User: The target is the phosphocarrier protein NPr from Alphaproteobacteria.

Target sequence: MQDTYSERFEIINEKGLHARAAAKLVETVERYDATAEIFKDGLQACGNSIMGLLMLAASRGTFIDVNTNGNQAKDLSEAIGVLIAARFGEDF

Starting nanobody, numbered sequentially along its chain: DVQLVESGGGLVQPGGSLRLSCAASGFTINFYNLSWFRQAPGKEREFIGAILIDGDSTYYADSEKGRFTISRDNSKNTLYLQMNSLRPEDTAVYYCAAARRGFVYDEETYDYWGQGTLVTVSS

Model: Every structure and binding effect here is a computed prediction, presumably reasonable but not measured.

User: The binder's Phe103, in CDR3, rests against target Asp3, Tyr5 and Lys74. True or false: swapping phenylalanine 103 to leucine would boost affinity.

Model: True, predicted affinity goes up, and this becomes the parent sequence. Leu103 keeps the Asp3 and Tyr5 contacts but loses Lys74. Hydrogen bonds shift elsewhere, including a new one from the binder's Ile53 backbone to target Ser6, so the smaller side chain may let the loops settle differently.

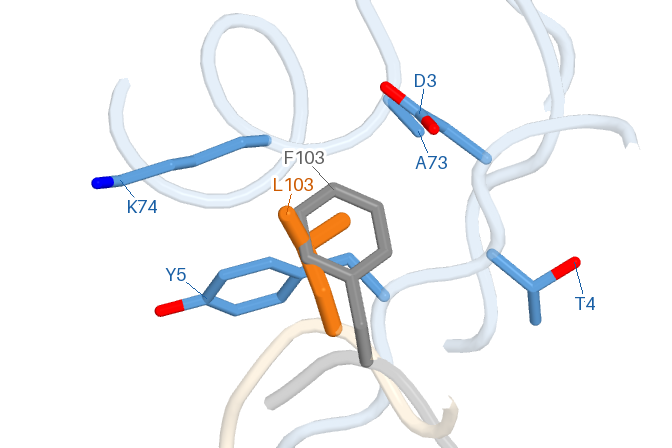
Phenylalanine 103 to leucine, with the old side chain gray, the new one orange, and target Asp3, Tyr5 and Lys74 blue. Here and below, any dashes link polar atoms that lie close in one sampled model; some don't hold up in repeat predictions, and the text doesn't count them.

User: The binder's Ser57, in CDR2, only grazes target Phe39 and Asn67. What does serine 57 to alanine do to the strength of the complex?

Model: It greatly weakens the predicted complex, leaving no reliable binding arrangement. Such light contacts hardly explain this, though the hydroxyl may matter, since it bonds to Asn67 in the starting design.

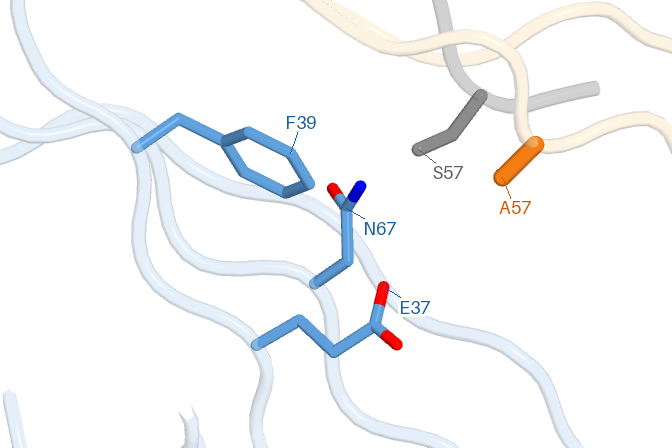
Serine 57 to alanine, near target Phe39 and Asn67.

User: The binder's Leu103 lies against target Asp3 and Tyr5. What would you expect leucine 103 to proline to do to binding, if anything?

Model: Probably weaken it severely. The prediction cannot place the binder with confidence. Proline restricts the backbone and may distort the stretch where binder Gly102 and Val104 pair with the target's main chain.

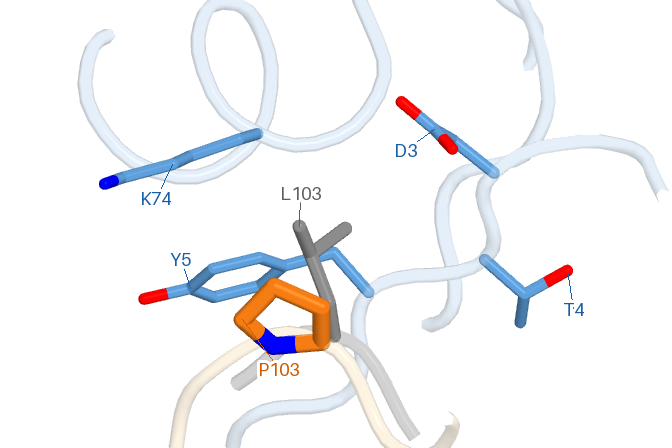
Leucine 103 to proline, laid onto the parent's pose beside target Asp3 and Tyr5.

User: The binder's Leu52, in CDR2, contacts target Ser6 and Asn67. Does leucine 52 to tyrosine make this binder stickier?

Model: No, it is predicted to be far less sticky, with no dependable docking. The larger ring probably lacks room against these target strands.

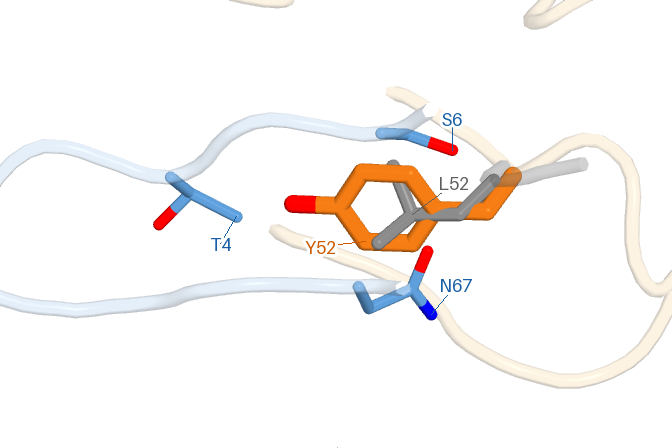
Leucine 52 to tyrosine, near target Ser6 and Asn67.

User: Back to the binder's Ser57, which brushes target Phe39 and Asn67. Estimate whether serine 57 to tyrosine improves, impairs or maintains binding.

Model: It likely impairs binding badly, and the modelled placement becomes uncertain. With alanine also disfavored, this position may need a side chain that is both small and polar.

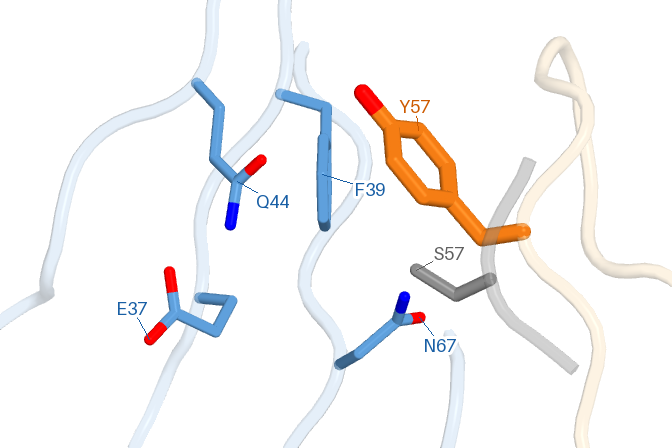
Serine 57 to tyrosine, near target Phe39, Gln44 and Asn67.

User: The binder's Asp54, in CDR2, leans on target Phe39 and hydrogen-bonds to target Asn67. Briefly: aspartate 54 to arginine and binding?

Model: It sharply impairs predicted binding, and no convincing complex forms. Arginine is much longer and oppositely charged, so it probably cannot reproduce the close fit to Asn67.

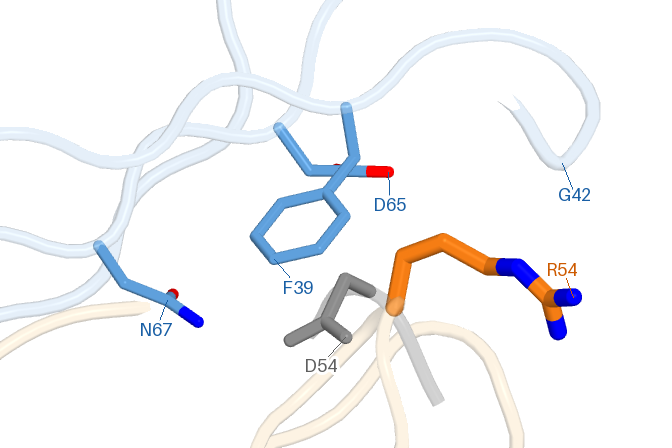
Aspartate 54 to arginine, near target Phe39, Asp65 and Asn67.

User: The binder's Gly102, in CDR3, shares a main-chain hydrogen bond with target Ser6. True or false: glycine 102 to serine would boost affinity.

Model: False; computed affinity falls a long way. That bond survives, but binder Ile53, Tyr59 and Tyr105 lose hydrogen bonds to target Ser6, Gln2 and Asp3, respectively, and new contacts elsewhere do not compensate. A side chain here may nudge the binder out of position.

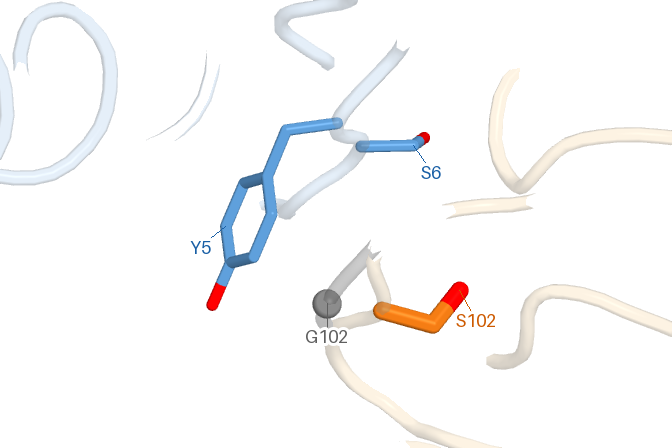
Glycine 102 to serine, beside target Tyr5 and Ser6.

User: The parent sequence still has Asp54 against target Phe39 and Asn67. What does aspartate 54 to valine do to the strength of the complex?

Model: It weakens the modelled complex drastically, leaving its geometry unresolved. Valine's side chain cannot hydrogen-bond to Asn67, and its branching may suit this loop poorly.

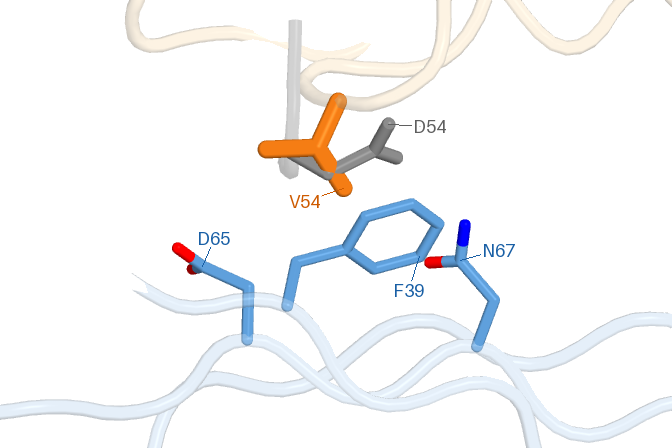
Aspartate 54 to valine, near target Phe39 and Asn67.

User: The binder's Arg100 skims target Ser6, whose backbone pairs with binder Gly102. What would you expect from arginine 100 to lysine together with glycine 102 to serine?

Model: Much weaker binding is expected. Lys100 lightly touches target Ser6, Glu7 and Arg8, and Ser102 keeps the backbone bond, but binder Ile53 and Tyr59 again lose hydrogen bonds. The serine swap is very costly alone, so lysine's share is unclear.

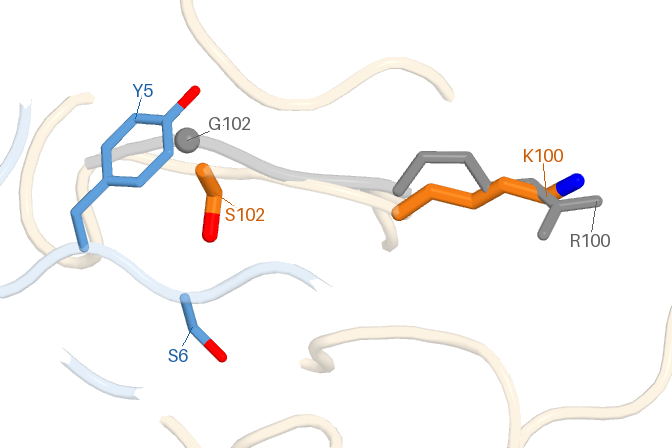
Arginine 100 to lysine and glycine 102 to serine, beside target Tyr5 and Ser6.

User: The binder's Ile53, in CDR2, contacts target Glu7, Arg8 and Asp65, and its backbone bonds to Ser6. The binder's Tyr105, in CDR3, touches target Met1 and bonds to Asp3. Does isoleucine 53 to leucine plus tyrosine 105 to valine make it stickier?

Model: No, it is predicted to be about equally sticky, so the parent sequence stays. Leu53 sits against target Ser6, Glu7 and Asp65, while Val105 makes no lasting contact. The tyrosine may be dispensable, or the swaps may offset each other.

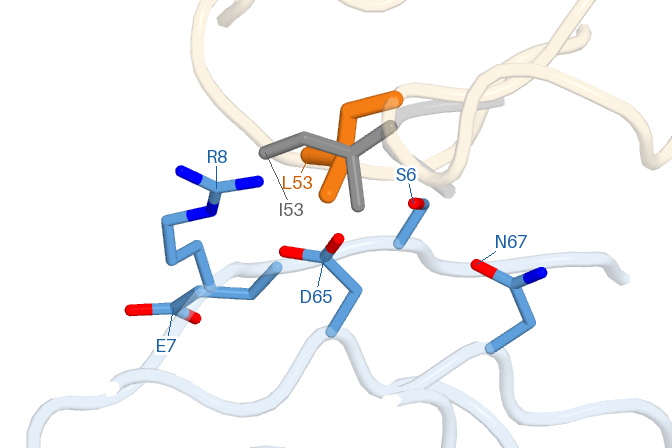
Isoleucine 53 to leucine, among target Ser6, Glu7, Arg8 and Asp65.

User: The binder's Arg101, in CDR3, forms a salt bridge with target Glu7. Estimate whether arginine 101 to glycine improves, impairs or maintains binding.

Model: It is predicted to impair binding heavily. Gly101 scarcely reaches target Ser6 and Glu7. Losing the charge pair is the likely cause, perhaps along with a floppier loop.

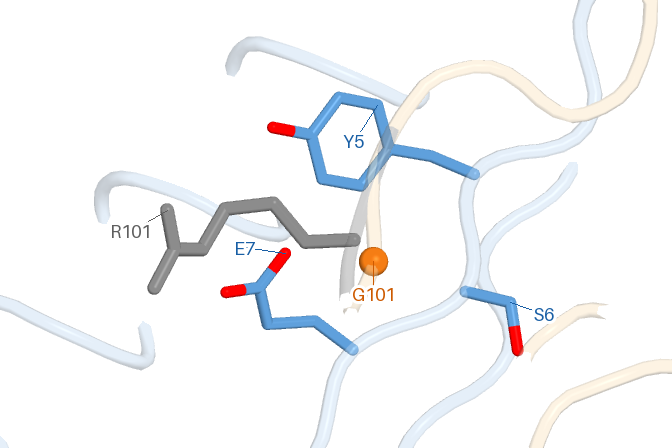
Arginine 101 to glycine, beside target Ser6 and Glu7.

User: The binder's Leu52 meets target Ser6 and Asn67, and its Ile53 meets target Ser6, Glu7, Arg8 and Asp65. Briefly: leucine 52 to tyrosine with isoleucine 53 to arginine, and binding?

Model: Predicted binding is much poorer, with no trustworthy placement. Tyr52 does that alone, so this step says little about the arginine.

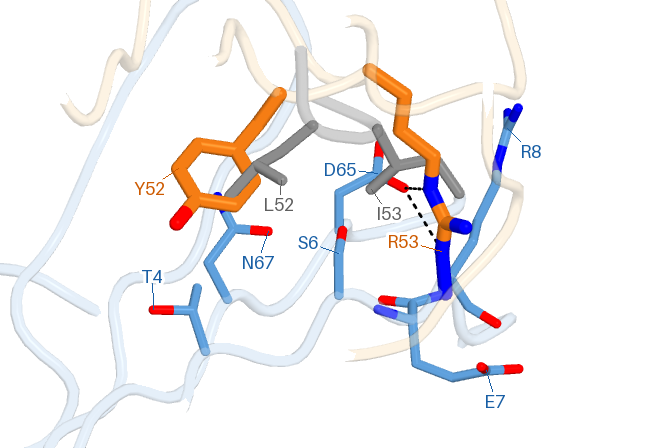
Leucine 52 to tyrosine and isoleucine 53 to arginine, near target Ser6, Arg8, Asp65 and Asn67.

User: The binder's Phe31, in CDR1, rests on target Arg8, and its Asp54 engages target Phe39 and Asn67. True or false: phenylalanine 31 to aspartate with aspartate 54 to glycine would boost affinity.

Model: False; predicted affinity stays about level, and the parent sequence is kept. Asp31 forms a salt bridge with Arg8, and Gly54 bonds to Asn67 through its backbone, while binder Asn33 and Ile53 lose bonds to target Ser6. Glycine may preserve a link that arginine and valine disrupt, or the salt bridge may mask a cost.

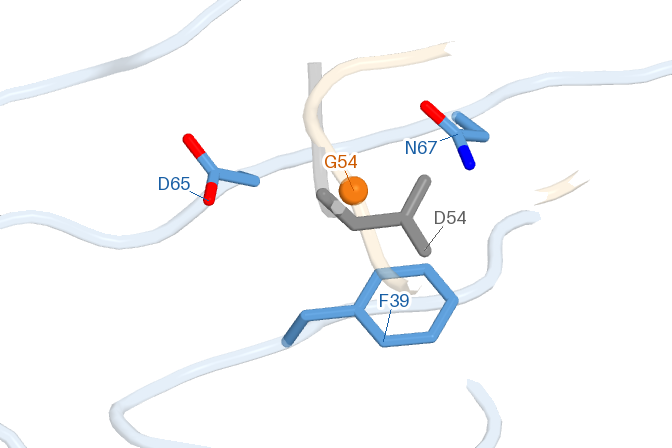
Aspartate 54 to glycine, near target Phe39 and Asn67.

User: The binder's Ile53 still lies against target Glu7, Arg8 and Asp65, with its backbone bonded to Ser6. What does isoleucine 53 to arginine alone do to the strength of the complex?

Model: It strengthens the predicted complex and gives the new parent sequence. Arg53 forms a salt bridge with Asp65, which apparently outweighs lying against the like-charged Arg8. Among other shifts, binder Tyr59 and Tyr105 gain hydrogen bonds to target Asn69 and Thr4, while binder Phe31 leaves Arg8. This points to Tyr52 as the problem in the earlier pairing.

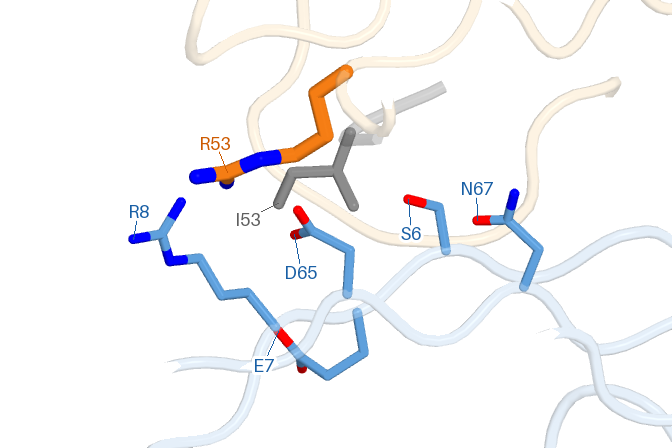
Isoleucine 53 to arginine, near target Glu7, Arg8 and Asp65.

User: In this parent sequence, Leu103 touches target Asp3 and Tyr5. What would you expect from returning leucine 103 to phenylalanine?

Model: Binding is expected to weaken greatly. The ring regains target Lys74, but the new bonds from binder Tyr59 and Tyr105 disappear. As in the first step, phenylalanine seems to fit less well in a loop carrying Tyr105.

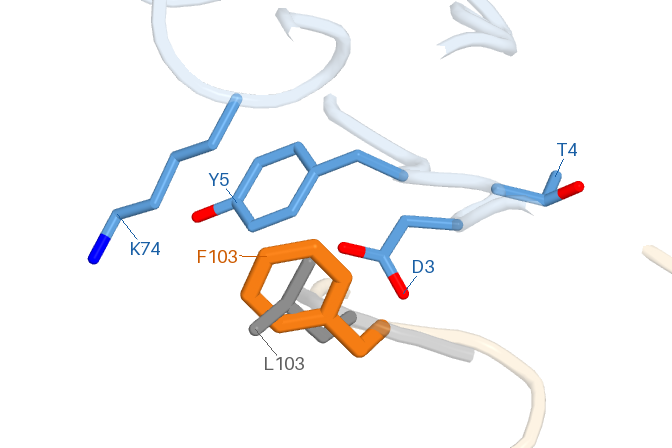
Leucine 103 to phenylalanine, near target Asp3, Tyr5 and Lys74.

User: The binder's Gly102 still pairs with the backbone of target Ser6. Does glycine 102 to asparagine make it stickier?

Model: No, far less sticky in the prediction, which finds no settled binding mode. Together with the serine result, this suggests that close backbone pairing leaves little room for a side chain.

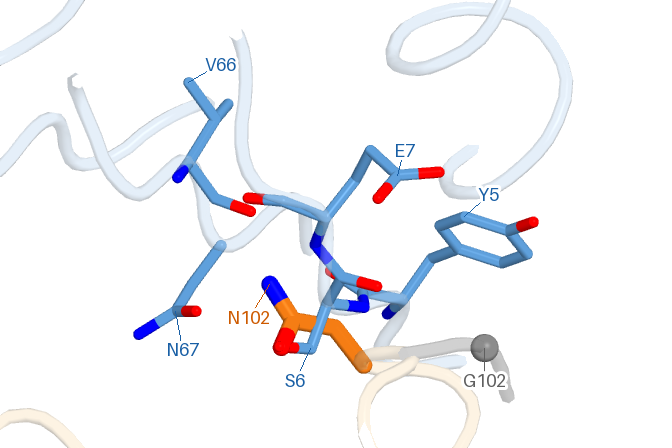
Glycine 102 to asparagine, laid onto the parent's pose near target Tyr5, Ser6 and Glu7.

User: The binder's Tyr105 now touches target Asp3 and Thr4, hydrogen-bonding to the latter. Estimate whether tyrosine 105 to glutamate improves, impairs or maintains binding.

Model: It likely impairs binding. In the model, Glu105 bonds to the Thr4 backbone but brings negative charge close to Asp3, and binder Ser57 and Tyr59 lose bonds to target Asn67 and Asn69. Repulsion is a plausible cause.

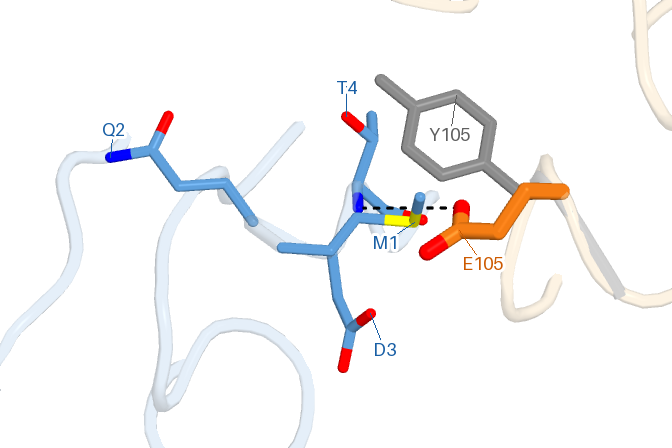
Tyrosine 105 to glutamate, beside target Asp3 and Thr4.

User: The parent sequence retains Leu103 against target Asp3 and Tyr5, and Tyr105 against target Asp3 and Thr4. Briefly: leucine 103 to phenylalanine with tyrosine 105 to arginine, and binding?

Model: Predicted binding improves, and both swaps are carried forward. Phe103 reaches target Lys74 again, Arg105 lies against Asp3, and the backbones of binder Val104 and Arg105 both bond to Asp3. Phenylalanine alone is strongly unfavorable, so arginine makes the difference in this background. Its positive charge may suit the acidic Asp3, although no salt bridge is modelled.

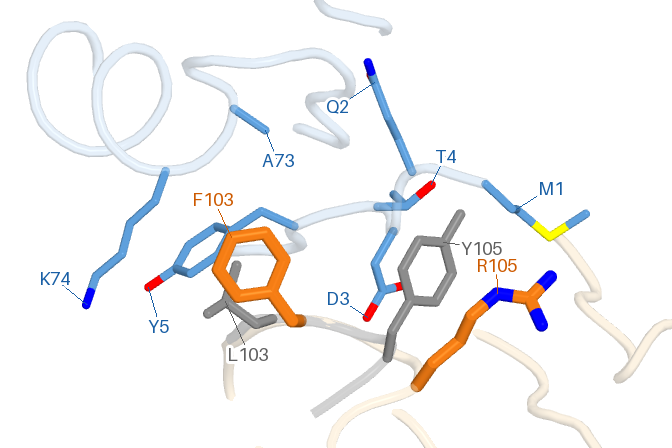
Leucine 103 to phenylalanine and tyrosine 105 to arginine, near target Asp3, Tyr5 and Lys74.

User: Which design comes out best overall?

Model: The one from that last step, which is predicted to bind far better than the start. With position 103 back to phenylalanine, its only net swaps are isoleucine 53 to arginine and tyrosine 105 to arginine.

Final sequence: DVQLVESGGGLVQPGGSLRLSCAASGFTINFYNLSWFRQAPGKEREFIGAILRDGDSTYYADSEKGRFTISRDNSKNTLYLQMNSLRPEDTAVYYCAAARRGFVRDEETYDYWGQGTLVTVSS

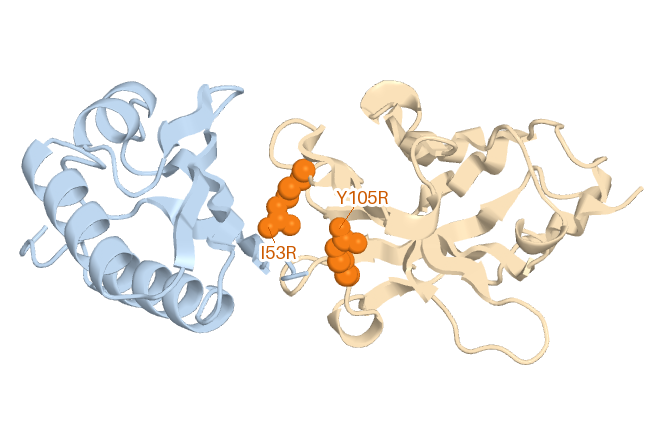
The whole final complex, with the target pale blue, the binder pale orange, and the changed side chains Arg53 and Arg105 as orange spheres.

User: What does this target want from a binder?

Model: The predictions favor a CDR3 that pairs with the target's backbone, through binder Gly102 at target Ser6 and binder Val104 at target Thr4. Around that pairing, they favor arginines facing the target's acidic residues: binder 101 at Glu7, 53 at Asp65 and 105 at Asp3. Binder position 103 needs a hydrophobic side chain against target Tyr5, with leucine preferred alongside Tyr105 and phenylalanine doing well alongside Arg105. In CDR2, they favor keeping Leu52, the small polar Ser57, and a residue at 54 that can hydrogen-bond to target Asn67.

In the binder, they disfavor tyrosine at 52, arginine or valine at 54, alanine or tyrosine at 57, removing the Arg101 side chain, adding one at 102, proline at 103 and negative charge at 105.